Single replacements in a nanobody designed against a gamma carbonic anhydrase family protein

The target is a gamma carbonic anhydrase family protein from Zetaproteobacteria, with the sequence: MALIDTKPTLHASAWLADSADVLGSVVVGADSSLWYQSVARGDIEPIVIGNRTNIQDHSTLHTSKGAPCTVGNDVTVGHRVILHGCTIGDGCLVGMGSIVMDHAVLEAGCFLAAGSLVPEGKTLRGGFLYAGSPAKERRELTPEEKAFLIKSADNYVNLAKSHQAALSND

The site spans strands and adjoining loops, where valines and prolines lie among small polar residues. The binder is a nanobody with the starting sequence: EVQLVESGGGLVQAGGSLRLSCAASGSTFSISAGGWYRQAPGKQRVVVASIFSEDSTVYSNSVKGRFTISRDNAKNTVYLQMNSLKPEDTAVYYCWLKLSNGRAYWGQGTQVTVSS

The predicted pose of the binder on its target:
């Protein structure tokens, strides 16, 4: 059943840049943001984006039949990322230029380095740094890196509010 | 084999209440996200409510303040409490659940009919 005529459901505090394209069955939680020229196309299966999560510039979220895309709370999705039919657990950082494929799961607290590819159906356990194409577990995260994952999402909540205010005449 | 069991639909007069249930059976994985959709005759399936991490929720504007989505992780079940029902709420209601292994499932639908 096609979901193209479904209207997105956005929490009142979510911010979408004017150039972001959000259509179909897309749910966006509180204080989350979709940045310039990002795309969330929920026309096949649902897309759920949790709270305080940022989808940065030029990133694309899409789905396959049987593979909805869900992104948890406090997630940073870097520039030009493709999330396709996957699950991103809370507090992950998905480095810019990465591709995460259908049925892949990043458990809470993954750090995926820039330009990585997570193959279809692969599960990445939380608390580790992953890199490469295909992504491989590289090492346990340092305390500084774990703190950065949380701080990154929080920084983007504030940054989105600043952009929203700066671009408004009110 | 994972199956979603939907229940709680039926006929109710306007202003009444119903509680829908959606339980996952056949899996040891927990619910990571879930939601309810509805499809009225001749219309597309649309989102009603979603529940995700830490029991965060989002509702469509048409049901805010009247419907409440919740879950019981011990039973692998998601609920939709529907209060102050209106004739325009008449539809087939579908649940979907995403489990912690990344797999997602749709229910077969339960009819809700609200008479005026």
């Amino acid at each position: 059943m096609a979901l193209i005529d479904t209207k997105p459901t956005l929490h009142a505090s979510a911010w979408l840049a004017d150039s972001a394209d959000v259509l179909g069955s897309v749910v966006v939680g509180a204080d989350s943001s979709l940045w310039y020229q990002s795309v969330a196309r929920g026309d096949i299966e649902p897309i759920v984006i949790g709270n305080r999560t940022n989808i940065q510039d030029h990133s694309t979220l899409h789905t396959s039949k049987g593979a909805p895309c869900t992104v948890g709370n406090d997630v940073t999705v870097g520039h030009r990322v493709i999330l396709h039919g996957c699950t991103i657990g809370d507090g992950c950082l998905v480095g810019m230029g990465s591709i995460v494929m259908d049925h892949a799961v990043l458990e809470a607290g993954c750090f995926l380095a820039a330009g990585s590819l997570v193959p279809e159906g692969k599960t990445l356990r939380g608390g580790f740094l992953y890199a490469g194409s295909p992504a491989k577990e590289r090492r346990e995260l340092t305390p500084e890196e774990k703190a950065f994952l949380i701080k990154s999402a929080d920084n983007y909540v504030n940054l989105a509010k600043s952009h929203q205010a700066a671009l408004s005449n009110d | 084999e994972v199956q979603l069991v939907e229940s709680g639909g039926g006929l109710v007069q306007a202003g009444g209440s119903l509680r829908l249930s959606c339980a996952a059976s056949g899996s040891t994985f927990s619910i990571s996200a879930g939601g309810w959709y509805r499809q009225a005759p001749g219309k597309q399936r649309v989102v009603v409510a979603s529940i995700f991490s830490e029991d965060s929720t989002v509702y469509s504007n048409s049901v805010k303040g009247r419907f409440t989505i919740s879950r019981d992780n011990a039973k692998n079940t998601v609920y939709l409490q529907m209060n102050s029902l209106k004739p325009e709420d008449t539809a087939v209601y579908y649940c979907w659940l995403k489990l912690s292994n990344g797999r997602a499932y749709w229910g077969q639908g339960t009819q809700v009919t609200v008479s005026s």

All structures and binding effects described here, however plausible, are computed rather than measured. Numbering is sequential along each chain and follows no antibody scheme.

Initially, binder CDR2 residues F52 and V58 lie against target V27 and its surroundings. In CDR3, W96 covers target P46, V48 and P68, while K98 reaches target T70 and T87. Framework residues Y37 and W106 also rest on target P46.

The S50R mutant alters a CDR2 serine that only grazes target V27. In terms of binding, S50R is predicted to make the nanobody far inferior to the starting design, which remains the incumbent (the best design so far). No reliable binding arrangement emerges, perhaps because a long, charged arginine fits poorly beside the nonpolar valine.

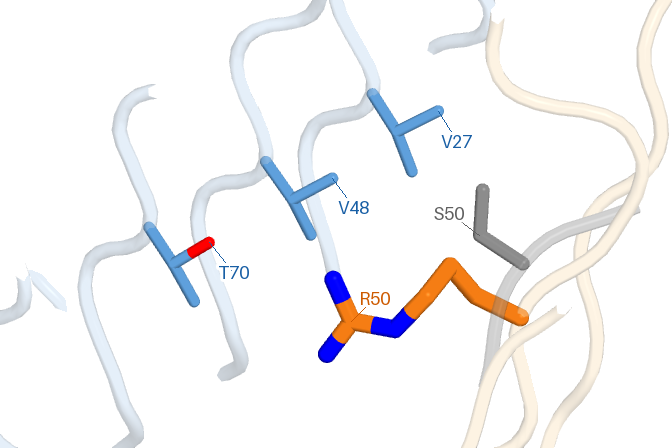
S50R is shown near target V27, V48 and T70, with the old side chain gray, the new one orange and target residues blue. Dashes in these pictures mark polar contacts in a single prediction; the text goes by what most predictions agree on, which may be fewer bonds.

R103L replaces a CDR3 arginine in marginal contact with target H103. Put simply, the mutant is expected to stick much less tightly than the incumbent. It cannot be placed on the target with confidence, and the faint original contact does not explain so large a loss.

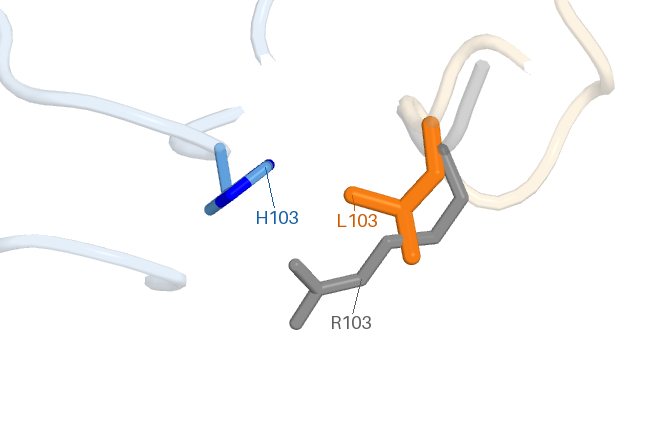
R103L is laid onto the earlier design's pose beside target H103.

K98E reverses the charge of a CDR3 lysine that lies against target T70 and hydrogen-bonds to T70, T87 and the backbone of P68 and C86. In this mutant, the modelled interaction is greatly weakened, and the complex is poorly defined. Lysine donates hydrogen bonds whereas glutamate ordinarily only accepts them, a likely mismatch near backbone carbonyls.

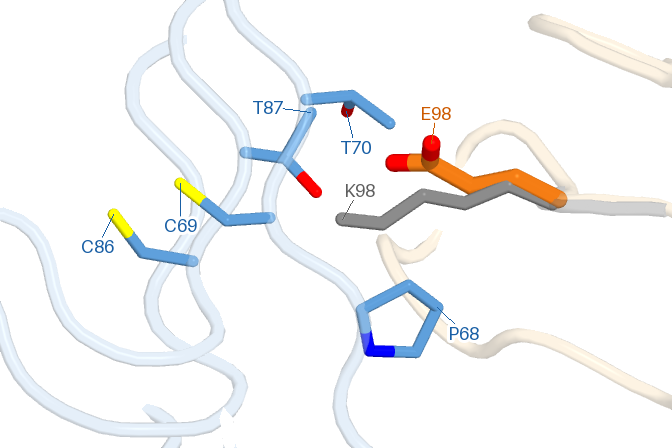
K98E is overlaid on the earlier pose with target P68, C69, T70, C86 and T87.

S53R lengthens a CDR2 residue that just reaches target N73 and D90. As a binder, the mutant is predicted to fall far below the incumbent. No dependable pose is found. Arginine could in principle pair with the aspartate, but its bulk may be hard to accommodate.

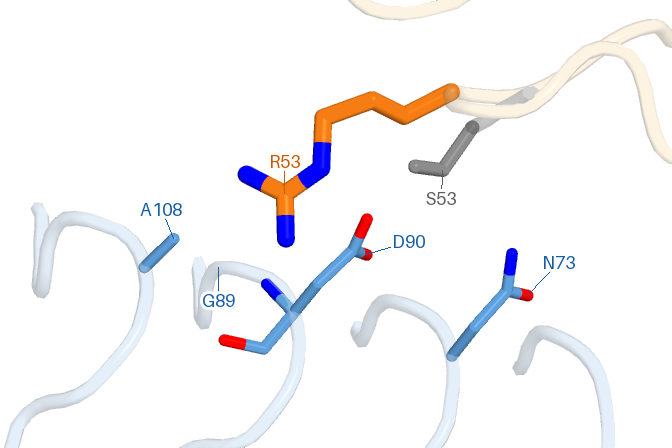
S53R is placed on the earlier pose near target N73, G89, D90 and A108.

G102L adds a side chain to a CDR3 glycine that skirts target T87 and V105. The computed result is a much looser hold on the target. The leucine's contacts are uncertain; it may crowd the surface or disfavor a loop shape that glycine permits.

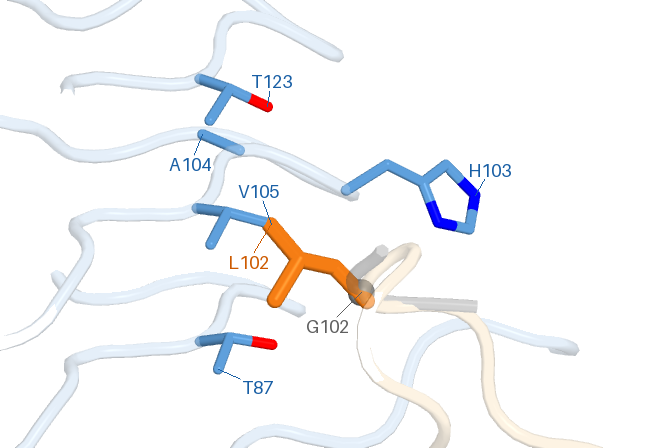
G102L is laid onto the earlier pose with target T87, H103, A104, V105 and T123.

S56T adds a methyl group to a CDR2 serine that lightly touches target N51. The predicted interaction is weakened relative to the incumbent. The binding geometry is unresolved, though branching next to the backbone might constrain the loop unfavorably.

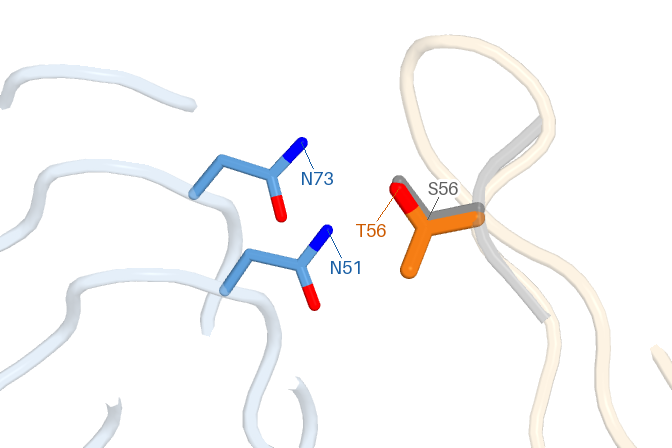
S56T is overlaid on the earlier pose beside target N51 and N73.

S56Q exchanges the same serine, at the fringe of target N51, for a longer amide. In modelled binding, this mutant is far inferior to the incumbent. It also lacks a trustworthy pose. Since both substitutes are polar, the position probably depends on serine's small size.

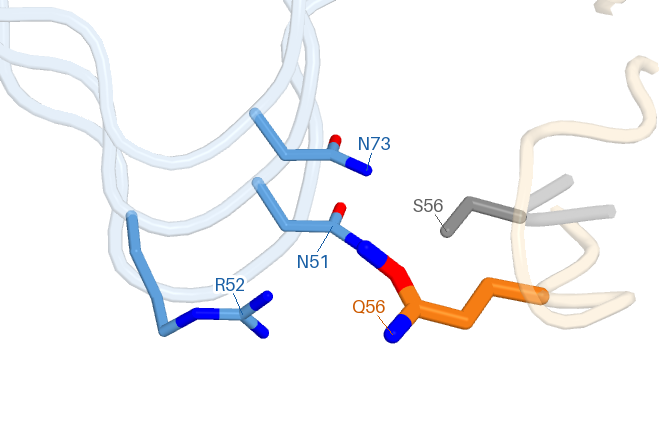
S56Q is shown with target N51, R52 and N73.

K98Y puts an aromatic ring in place of the lysine that bonds to target T70, T87 and the nearby backbone. The nanobody is expected to adhere far less tightly as a result. No convincing complex forms in the prediction. Tyrosine can donate a hydrogen bond, but its rigid bulk presumably prevents a suitable approach.

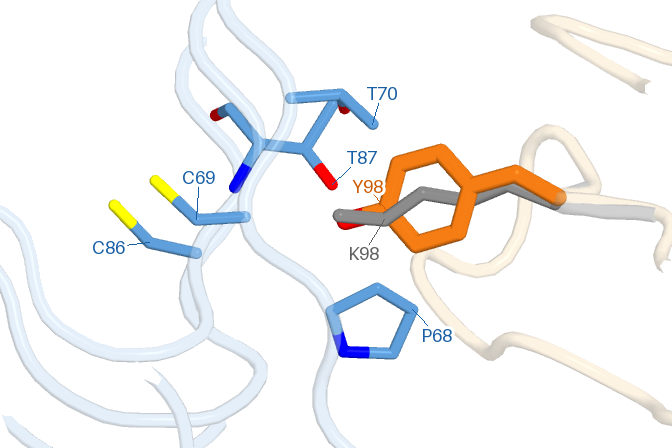
K98Y is placed on the earlier pose with target P68, C69, T70, C86 and T87.

K98Q puts a neutral amide in place of that lysine, again facing target T70 and T87. In this mutant, the predicted interaction is strengthened, and K98Q is carried forward in the new incumbent. Q98 keeps the hydrogen bonds to both threonines and lies against target P68 and T70, although the bonds to the backbone disappear. The pose shifts, bringing binder W106 onto target L3 and taking binder Y37 off target P46. Taken with glutamate and tyrosine, this suggests that the position needs a flexible hydrogen-bond donor and can do without a positive charge.

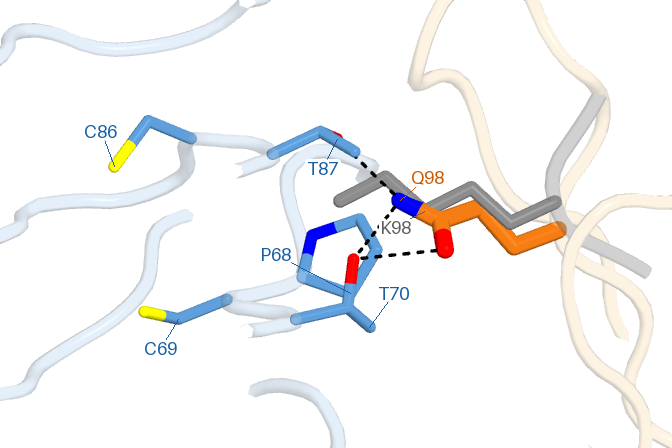
K98Q is shown with target P68, C69, T70, C86 and T87.

V58L extends a CDR2 valine that rests on target T9 and V27. For binding, the replacement is predicted to leave the nanobody on par with the incumbent, and it is not kept. Leucine retains both contacts and adds target H11, so reaching the histidine is apparently not enough to give an advantage.

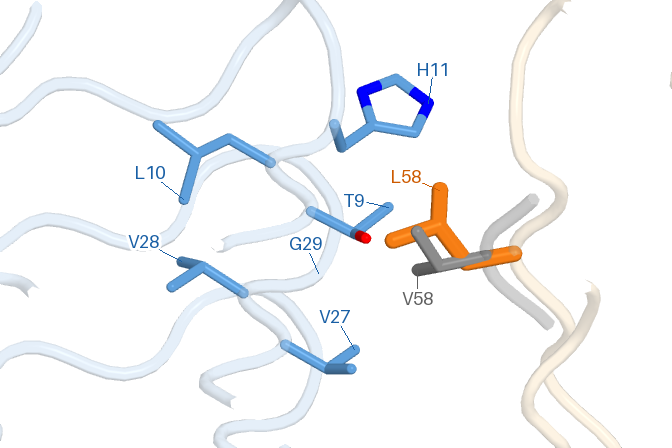
V58L is shown with target T9, L10, H11, V27, V28 and G29.

F52V removes a CDR2 ring that, in the incumbent, covers target V48, G50 and N51. In short, the mutant is expected to stick about as before, and the incumbent stands. Of those contacts, valine keeps only V48. Elsewhere, binder A33 meets target T70 and binder Y37 settles against target S25 and P46, while binder W106 leaves target L3. Binder E54 also no longer lies close to the like-charged target D90. These gains and losses may roughly cancel.

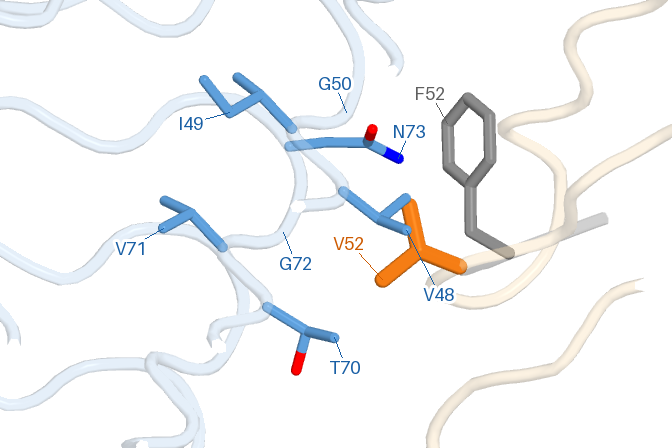
F52V is shown with target V48, I49, G50 and T70 through N73.

A104N makes a larger, polar residue of the CDR3 alanine that sits on target P68. The computed interaction is greatly weakened. N104 lies against target T70 and T87 instead, hydrogen-bonding to T70, and the nanobody moves. Binder Y37 and R45 gain contact with target P46, as does binder V47 with target V27. However, binder Y37 and R45 lose their hydrogen bonds to target S25 and T6, respectively, and binder Q44 leaves target D5. The new contacts seem a poor trade for the original seating of the framework.

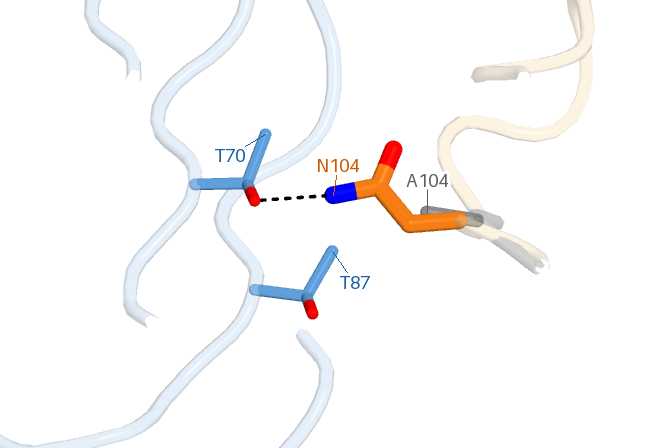
A104N is shown near target T70 and T87, with the old binder laid onto the new pose.

S53W replaces the CDR2 serine that now hydrogen-bonds to target D90. In predicted affinity, the mutant is far inferior to the incumbent. Tryptophan loses that bond and merely brushes target N73 and D90, suggesting that this polar patch offers little to a large ring.

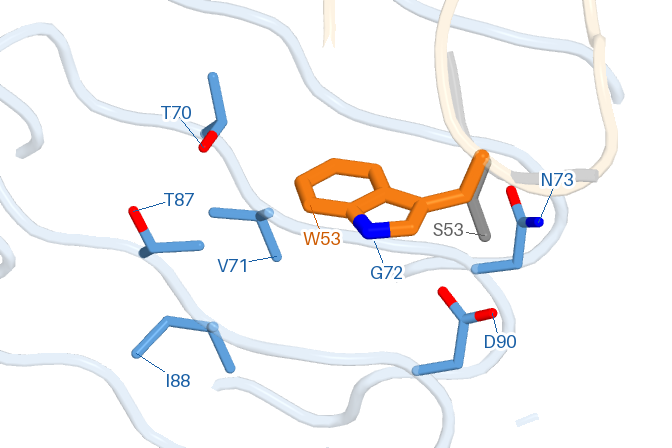
S53W is shown with target T70 through N73, T87, I88 and D90.

V58W introduces an indole where the binder's valine meets target T9 and V27. This mutant is modelled to cling much less tightly. Tryptophan touches the same residues, while binder V47 gains contact with target T9, binder S56 bonds to target N73, and binder S50 comes off target V27. The contacts do not readily explain the size of the loss, though the ring may be too bulky.

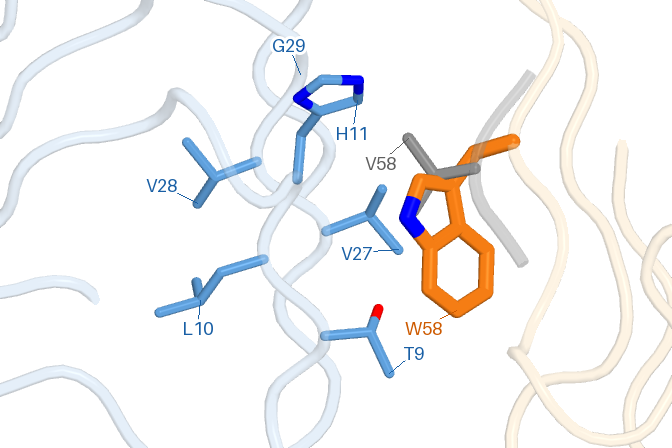
V58W is shown with target T9, L10, H11, V27, V28 and G29.

S53G removes the binder hydroxyl that bonds to target D90. In this mutant, the predicted interaction is weakened. Glycine makes only glancing contact with target N73 and D90. Because shrinking the residue hurts, as does enlarging it, serine likely contributes both a compact fit and a useful hydrogen bond.

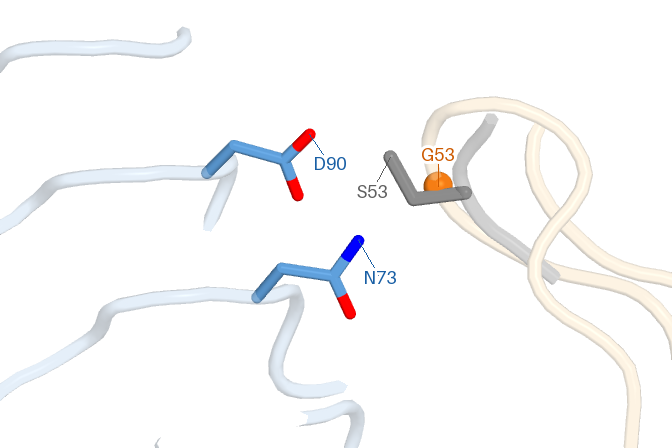
S53G is shown with target N73 and D90.

F52W enlarges the CDR2 ring lying over target V48, G50 and N51. In terms of binding, the mutant is predicted to be far superior, and it becomes the incumbent, carrying F52W alongside K98Q. Tryptophan keeps target V48 and G50, trades N51 for V27 and G29, and hydrogen-bonds to N73. The broad indole probably suits the shallow surface formed by valines and glycines, and its NH supplies a donor that phenylalanine and valine lack.

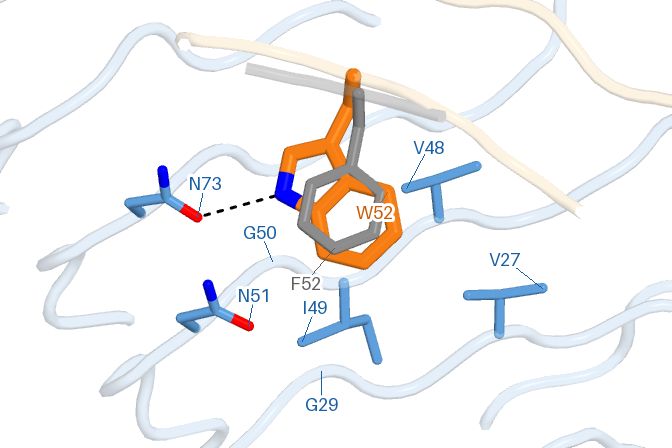
F52W is shown with target V27, G29, V48 through N51, and N73.

V58I adds a carbon to the binder valine resting on target T9 and V27. Put simply, the nanobody is expected to stick more tightly, and V58I joins the incumbent. Isoleucine keeps both contacts and reaches target H11, while binder S50 loses contact with target V27. It may combine leucine's reach with valine's branching near the backbone. Leucine was tried before F52W, however, so the comparison does not isolate shape.

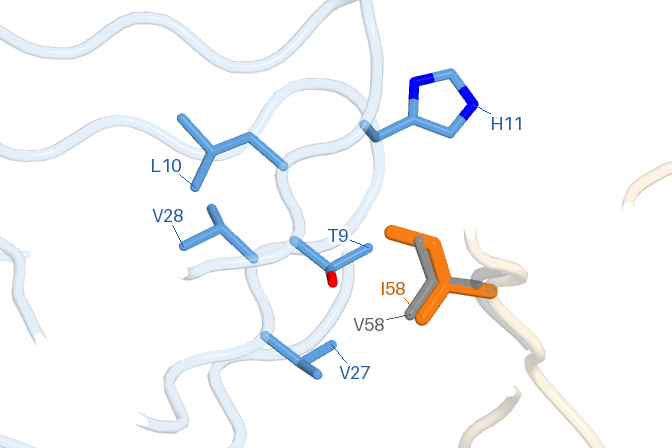
V58I is shown with target T9, L10, H11, V27 and V28.

R103K alters the CDR3 arginine that, in the incumbent, lies against target H103 and hydrogen-bonds to it. The modelled interaction is roughly preserved, and the replacement is not adopted. Lysine only skims target G66 and H103, so the hydrogen bond appears dispensable. Given the loss with leucine in the starting design, a long, positively charged side chain may matter more than any specific contact.

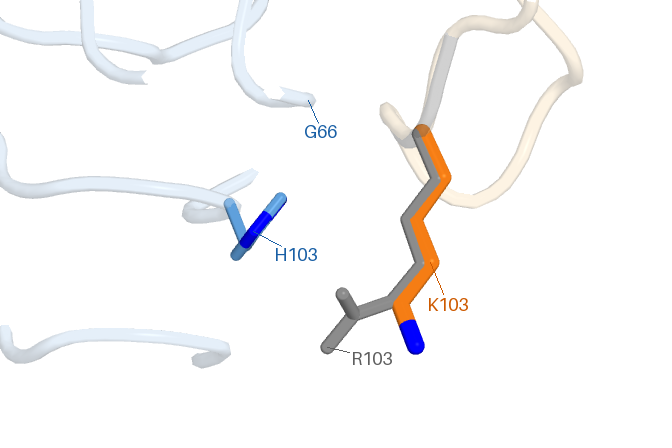
R103K is shown with target G66 and H103.

The best design overall combines F52W, V58I and K98Q. It has a confidently modelled interface and is predicted to bind far better than the starting design. Its sequence is: EVQLVESGGGLVQAGGSLRLSCAASGSTFSISAGGWYRQAPGKQRVVVASIWSEDSTIYSNSVKGRFTISRDNAKNTVYLQMNSLKPEDTAVYYCWLQLSNGRAYWGQGTQVTVSS

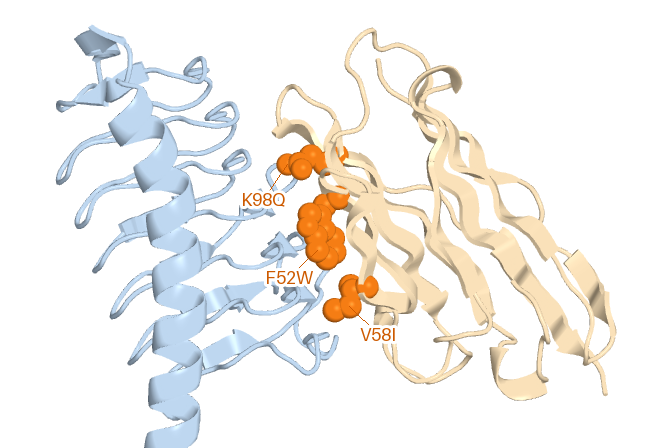
The final complex is shown with the target pale blue, the binder pale orange and the side chains that differ from the start as orange spheres.

Against this target, the predictions favor a binder that covers the valine and proline surfaces while hydrogen-bonding to their polar neighbors. In CDR2, they favor tryptophan at 52, spanning target V27 and V48 and bonding to N73, and a medium-sized aliphatic residue at 58, preferably isoleucine, against target T9, H11 and V27. Serines suit binder positions 53 and 56, where both end up bonded to target N73 and the former also to D90. In CDR3, the preference is for a flexible donor at 98, ideally glutamine, facing target T70 and T87, with arginine or lysine at binder 103 and alanine at binder 104. Binder W96 and W106 cover target P46 in both the starting and final designs, although neither was varied.

The predictions disfavor the larger side chains tried at binder positions 50, 53, 56, 102 and 104, along with glycine at 53, tryptophan at 58, glutamate or tyrosine at 98, and leucine at 103. Added contacts alone do not ensure better predicted binding, and the gains here come from modest changes of shape or chemistry at positions already engaged with the target.